Scientist: The target is a DUF4333 domain-containing protein from Micromonospora: MRASRVILAVSMAFVLAGCGGGHEGNWSNEQLQKDGAAAVKSDLGKDVTLQCEGGLTNRQGSSIRCKGSDGLAYIIDVKSEGELRASGGTQPF

The starting antibody Fv has heavy (HC) and light (LC) chains, each numbered sequentially: VH: QVQLVQSGAEVKKPGASVKVSCKASGYTFTDHNMHWVRQAPGQGLEWMGRIFPKNALTKYAPRLQDRVTMTRDTSTSTVYMELSSLRSEDTAVYYCARLTQSYDFMDYWGQGTTVTVSS VL: DVVMTQSPLSLPVTLGQPASISCKSSQSLQLGFGRNFLNWFQQRPGQSPRRLIYEASKRDSGVPDRFSGSGSGTDFTLKISRVEAEDVGVYYCMQNYEYPLTFGQGTRLEIK

Here is the predicted structure of the unmutated complex.
């Protein structure tokens, strides 16, 4: 009884956990490239992969310049803790 | 030589819908977001939303999210804005605009489409 | 939503004299590399808007150098060093820091 309900709750939590208040901790290089590309898609509508030289500190105002798979420059900012914002995508890197 | 040419004026009754078109030329249509901005008579500008034509991904103003739909046709380089459940306060000039989110591109605006909602 | 507040709302100016328009945002518009996500638009009578200034201080192509923008964070200014007859119209600031994009209420510039 408890085990089946806990398993179901854990499964439902995994299904619903996609929006749990944003990213925790700093972004590693791989995490930044993934989450940065998602921010580019959300903010700019573009489907690109990103090549960033490093990670990103999870502090409002932190920023990094990344190269898109389209050869263009993107800037990824920490808008608030756990939340990225993307801009650029109009000039060569 | 960039041009944005919009469809003609519309007169609608409350509760109806309107669909305004914006045909682009002079640039690669799929590379740039297209925005919609409206201006009620004697009033300021209100951003309604934008669409990225390559993949049709949209972002809408929360105030209008339940009533606005933006689409495009890449074969004709045309974007569309549809506003449903019209009210008298939706009377405005509706502009399409290429508002670059980057700082290295000029903006371009359509000529505007007057939509009048009256009973 | 970021609220943009312009002052003055009406600005009569003598031809050839300077003009200054203030725009204040409800939160900072500044992010990395010193960028301020603030734009200025001009709308002449009967015309569509036209961007004059982007990134708070950068003039768009073809905009006369008598137009200048300044400020950072929450406080921004558009200046016209010498007003010409063609400058009559309404001026709007706009933030592109976050969605929804929002405009100031506008400043109507007139020659007195």
């Amino acid at each position: 009884m408890r085990a089946s309900r806990v398993i179901l709750a854990v499964s439902m939590a995994f299904v619903l956990a996609g929006c749990g208040g944003g990213h925790e901790g700093n972004w590693s290089n791989e995490q930044l490239q993934k989450d940065g590309a998602a921010a580019v898609k959300s903010d700019l509508g573009k489907d690109v992969t990103l090549q960033c030289e490093g990670g990103l500190t999870n502090r409002q105002g932190s920023s990094i310049r990344c190269k898109g798979s389209d050869g263009l420059a993107y800037i990824i900012d920490v808008k608030s803790e756990g939340e990225l914002r993307a801009s650029g995508g109009t000039q060569p890197f | 030589q960039v041009q944005l040419v919009q469809s003609g004026a519309e007169v609608k009754k409350p509760g109806a819908s309107v669909k305004v078109s914006c045909k682009a030329s002079g640039y690669t249509f799929t590379d740039h977001n297209m925005h919609w901005v409206r201006q009620a008579p004697g009033q300021g500008l209100e951003w309604m939303g934008r669409i990225f034509p390559k993949n049709a991904l949209t972002k809408y103003a929360p105030r209008l999210q339940d009533r606005v739909t933006m689409t495009r046709d890449t074969s004709t380089s045309t974007v569309y804005m549809e506003l449903s459940s019209l009210r008298s306060e939706d009377t405005a000039v509706y502009y399409c605009a290429r508002l670059t989110q980057s700082y290295d591109f000029m903006d371009y605006w359509g000529q505007g489409t007057t939509v009048t909602v009256s009973s | 939503d970021v609220v943009m507040t312009q002052s003055p709302l009406s600005l009569p100016v003598t031809l050839g004299q300077p003009a200054s328009i203030s725009c204040k945002s409800s939160q900072s518009l500044q992010l990395g590399f010193g960028r301020n996500f603030l734009n200025w638009f001009q709308q002449r009578p009967g015309q569509s808007p036209r961007r004059l200034i982007y990134e708070a201080s950068k003039r768009d192509s073809g905009v006369p150098d008598r137009f200048s923008g300044s400020g950072s964070g929450t406080d921004f200014t558009l200046k016209i060093s010498r007003v010409e007859a063609e400058d009559v119209g309404v001026y709007y600031c706009m933030q592109n820091y976050e969605y929804p994009l929002t405009f100031g209420q506008g400043t109507r510039l007139e020659i007195k």

Colleague: All structures and binding effects here are computed predictions, not measurements.

Scientist: The first round pairs HC L57→N in CDR-H2 with HC F105→I in CDR-H3. Does that hurt predicted binding?

Colleague: No, it is predicted to help greatly. HC N57 rests against target K41 and G45 as the leucine did, and HC I105 takes over the phenylalanine's contact with target T90. These contacts don't explain the gain, and this round cannot separate the replacements. Both carry forward into the parent, our best design so far.

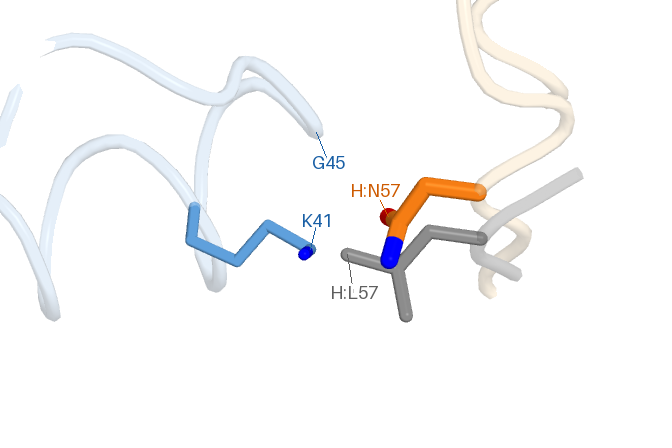
HC L57→N is shown beside target K41 and G45, with the old side chain gray, the new one orange and target residues blue. In every panel, a dashed line is a polar contact in that particular model; the text goes by what most predictions agree on, which may be fewer bonds.

Scientist: Is the LC E98→Q variant, in CDR-L3, expected to bind worse?

Colleague: Yes, far worse in the prediction. The glutamate forms a salt bridge with target K79, while the variant cannot be placed reliably. Glutamine is similar in size but neutral, so the charge probably matters.

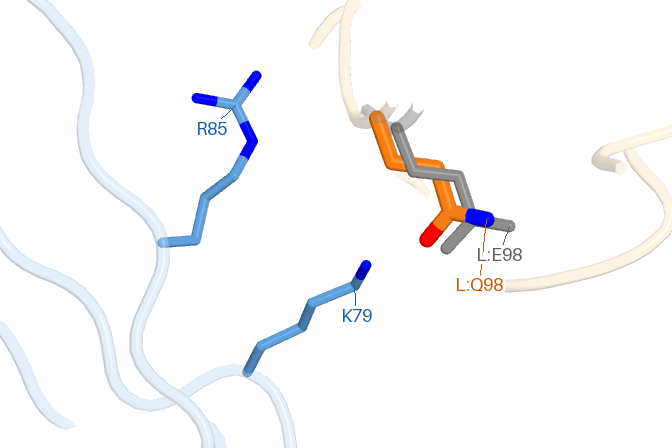
LC E98→Q is overlaid on the parent's pose near target K79 and R85.

Scientist: What is the verdict on HC A56→G, in CDR-H2?

Colleague: It is predicted to be beneficial, and it joins the parent. Neither residue steadily touches the target, but neighboring HC N57 gains a hydrogen bond to the backbone of target G45. Glycine's flexibility may let the loop settle into that arrangement.

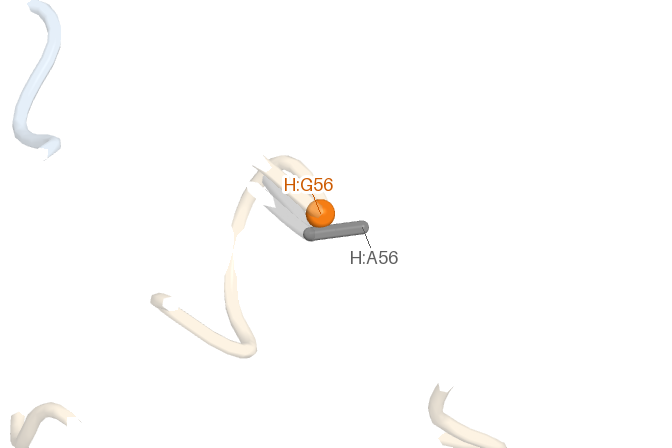
HC A56→G is shown with no target residue close enough to draw.

Scientist: Can LC Y99→I, in CDR-L3, out-bind the parent in the prediction?

Colleague: No, the prediction is roughly a tie, so the tyrosine stays. It lies against target D43 and hydrogen-bonds to its backbone, whereas isoleucine makes no lasting contact. The contacts leave unexplained why that loss costs so little.

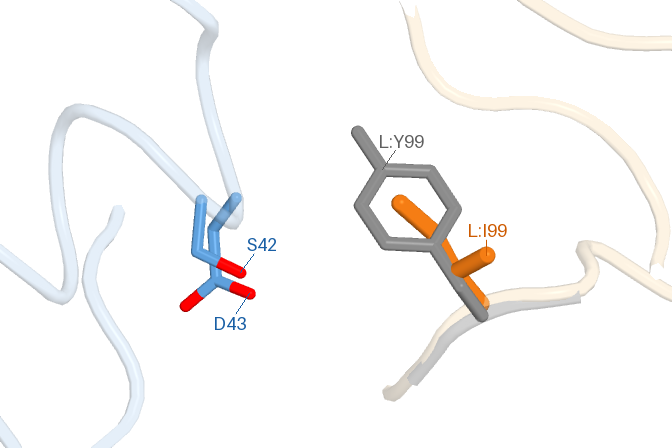
LC Y99→I appears near target S42 and D43, with the parent overlaid on the variant's pose.

Scientist: Would LC R35→N, in CDR-L1, be expected to bind less well than the parent?

Colleague: Yes, much weaker binding is predicted. The arginine lies against target I75, forms a salt bridge with D77 and hydrogen-bonds to S87. The variant has no dependable pose, plausibly because asparagine lacks both the reach and the charge.

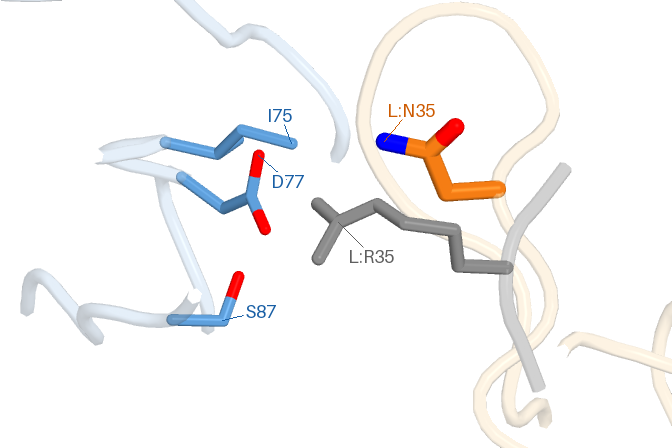
LC R35→N is shown with target I75, D77 and S87.

Scientist: Is LC L31→I, also in CDR-L1, expected to enhance or reduce affinity?

Colleague: It is expected to reduce it. Isoleucine keeps leucine's contacts with target D77 and R85 and adds K79, while HC T100 and Y103 also gain contacts. However, LC G32 loses its backbone hydrogen bond to target D77, and LC F33 leaves target S63 and I75. Branching next to the backbone may disturb this loop.

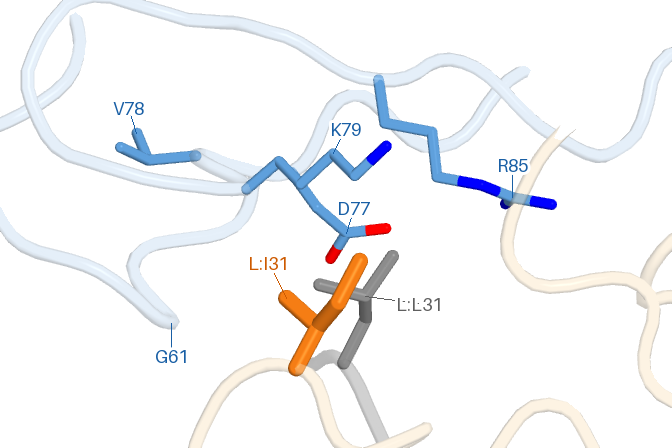
LC L31→I is shown with target G61, D77, V78, K79 and R85.

Scientist: Does combining LC L31→Y with LC Y97→Q, in CDR-L3, hurt modelled binding?

Colleague: Yes, it badly hurts predicted binding. In the parent, LC L31 touches target D77 and R85, while LC Y97 lies against target K79 and hydrogen-bonds through its backbone to R85. No reliable pose emerges for the variant. Added bulk at LC 31, the missing ring at LC 97, or both could be responsible.

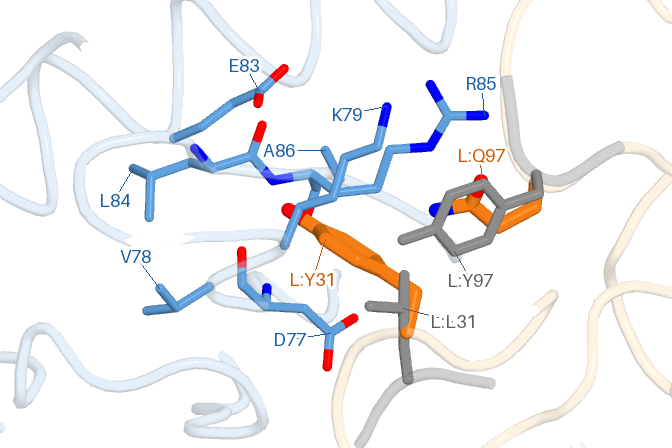
LC L31→Y and Y97→Q are overlaid on the parent's pose, near target residues including D77, K79 and R85.

Scientist: Is the LC R35→L variant expected to bind worse?

Colleague: Yes, it is predicted to be far worse, and its placement is uncertain. Leucine could in principle cover target I75, but cannot reproduce arginine's bonds to target D77 and S87. Hydrophobic contact alone seems insufficient.

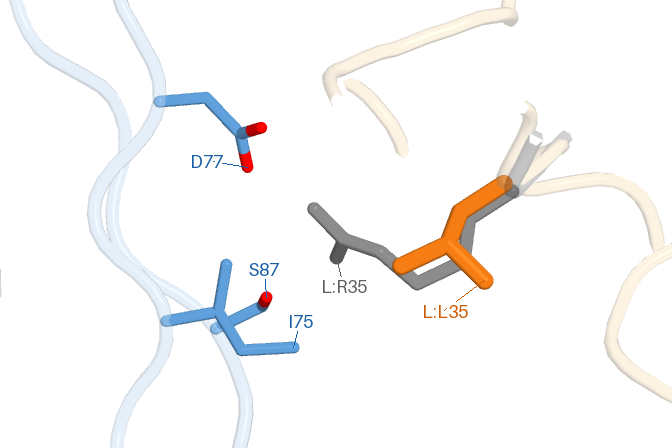
LC R35→L is overlaid on the parent's pose beside target I75, D77 and S87.

Scientist: And the verdict on LC L31→V?

Colleague: Detrimental, by prediction. Valine keeps leucine's contact with target D77 but loses R85. Like isoleucine, it branches at the beta carbon, which strengthens the suspicion that this shape fits the loop poorly.

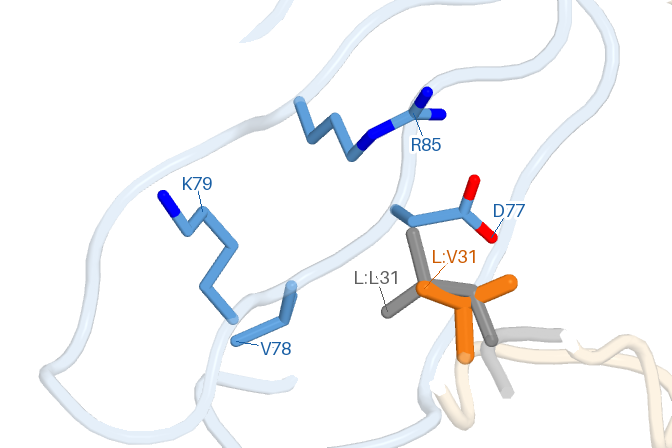
LC L31→V is shown with target D77, V78, K79 and R85.

Scientist: Can LC F33→N, in CDR-L1, be expected to out-bind the parent?

Colleague: No, it is predicted to fall far short. The phenylalanine covers target S63 and I75, and the variant has no trustworthy pose. A small polar amide is probably a poor substitute for a ring against hydrophobic I75.

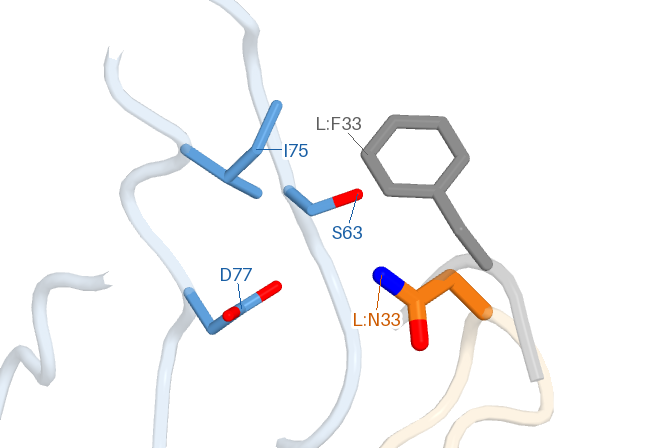
LC F33→N is shown with target S63, I75 and D77.

Scientist: Would HC N57→D together with LC G32→S, in CDR-L1, be expected to bind less well than the parent?

Colleague: Yes, weaker binding is predicted. HC D57 still touches target G45 and gains a salt bridge with K41, but lacks asparagine's hydrogen bond to the G45 backbone. LC S32 hydrogen-bonds to target D77, as glycine's backbone did, and HC S102 gains a hydrogen bond to target T90. The new polar contacts may not repay the cost of shedding water, but neither replacement can be blamed alone.

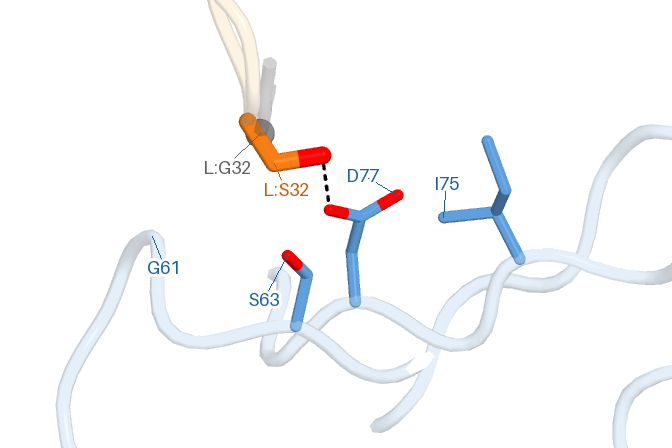
LC G32→S is shown with target G61, S63, I75 and D77.

Scientist: Is LC L31→A expected to enhance or reduce affinity?

Colleague: It is expected to enhance it, and this becomes the parent. Alanine only grazes target D77 and R85, where leucine rested against them. LC Y97 now rests against target R85, although LC R35 also comes near that like charge. A small, unbranched residue may leave its neighbors room to settle.

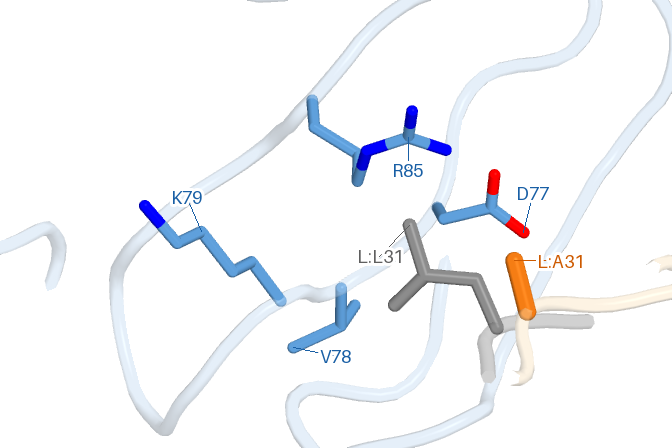
LC L31→A is shown with target D77, V78, K79 and R85.

Scientist: Does HC I105→L with LC A31→E hurt computed binding?

Colleague: Yes, predicted binding drops sharply. In the parent, HC I105 has no persistent target contact and LC A31 just brushes target D77 and R85. The variant cannot be positioned with confidence. Glutamate might crowd the site or repel D77, though the HC replacement could also contribute.

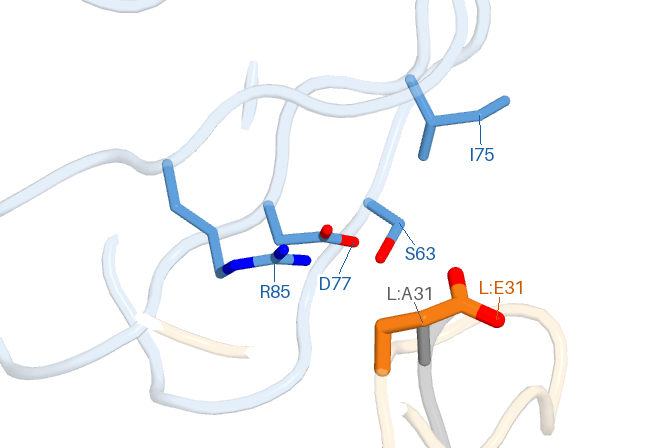
LC A31→E is shown with target S63, I75, D77 and R85.

Scientist: Is the HC N57→L variant predicted to bind worse?

Colleague: Yes, the modelled binding is far worse. Leucine touches target K41 and G45, but its side chain cannot make asparagine's hydrogen bond to the G45 backbone. This reversal isolates HC 57 and suggests that the bond matters in the current parent.

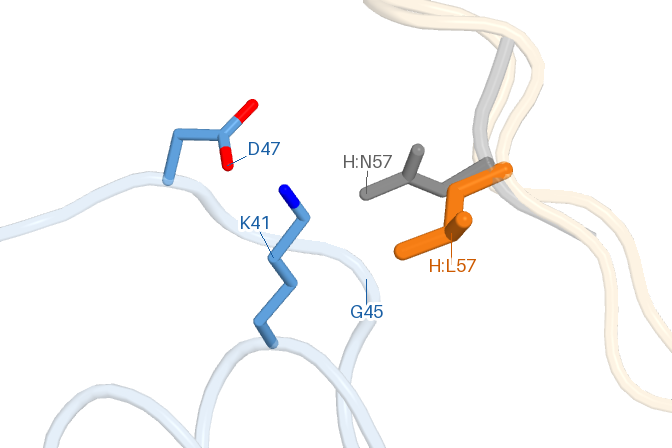
HC N57→L is shown with target K41, G45 and D47.

Scientist: What is the verdict on LC F37→Y, in CDR-L1, with LC Y99→I?

Colleague: The pair is predicted to be detrimental. LC Y37 keeps the ring's contacts with target R85 and S87 and adds a hydrogen bond to S87. LC I99 only skims target S42 and D43, giving up tyrosine's hydrogen bond. LC R35 loses its salt bridge with target D77, and HC S102 its hydrogen bond to target Q91. Since LC Y99→I was about neutral alone, suspicion falls on the new hydroxyl, but that comparison used an earlier parent.

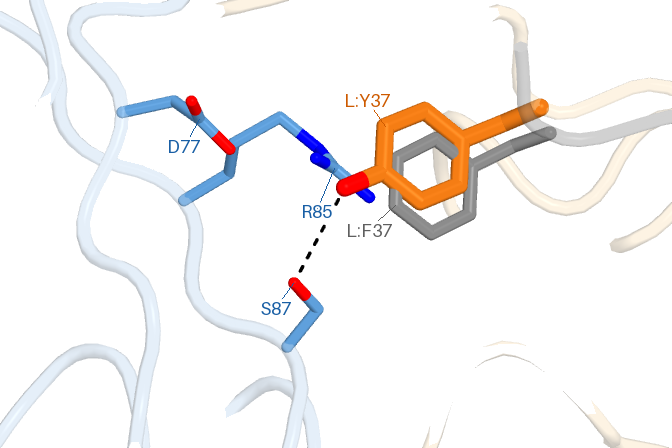
LC F37→Y is shown with target D77, R85 and S87.

Scientist: Which design comes out best overall?

Colleague: The one carrying HC A56→G, L57→N and F105→I with LC L31→A. It has a confidently modelled interface and is predicted to bind far better than the start: VH: QVQLVQSGAEVKKPGASVKVSCKASGYTFTDHNMHWVRQAPGQGLEWMGRIFPKNGNTKYAPRLQDRVTMTRDTSTSTVYMELSSLRSEDTAVYYCARLTQSYDIMDYWGQGTTVTVSS VL: DVVMTQSPLSLPVTLGQPASISCKSSQSLQAGFGRNFLNWFQQRPGQSPRRLIYEASKRDSGVPDRFSGSGSGTDFTLKISRVEAEDVGVYYCMQNYEYPLTFGQGTRLEIK

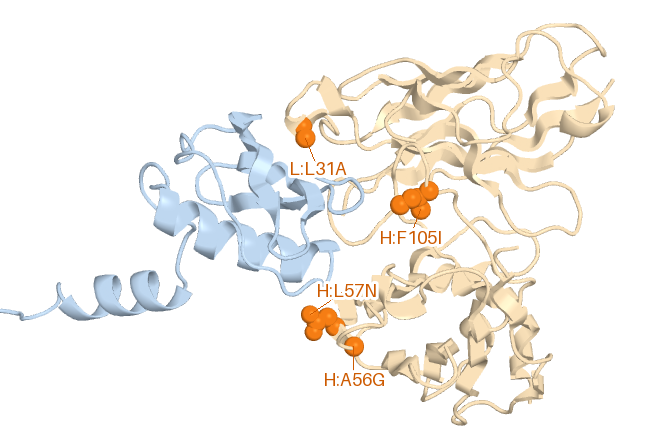
The final complex shows the target in pale blue and the binder in pale orange, with side chains that differ from the start as orange spheres.

Scientist: So what does this target want from a binder?

Colleague: Along the target's strands, the predictions favor complementary charges and aromatic cover: arginine at LC 35 for target D77, glutamate at LC 98 for target K79, and phenylalanine at LC 33 over target I75. LC F37 and Y97 lie against target R85, and LC G32 bonds to target D77, though none is varied alone. At LC 31, small alanine does best.

Around target G45, they favor asparagine at HC 57 to hydrogen-bond to the backbone, with glycine beside it at HC 56. LC 99 appears more tolerant, and the contribution of HC 105 remains unresolved.

They argue against removing the charges at LC 35 and 98, trading the LC 33 ring for a small polar group, placing beta-branched residues at LC 31, or restoring leucine at HC 57. Extra contacts do not ensure better predicted binding, especially when neighboring residues lose theirs.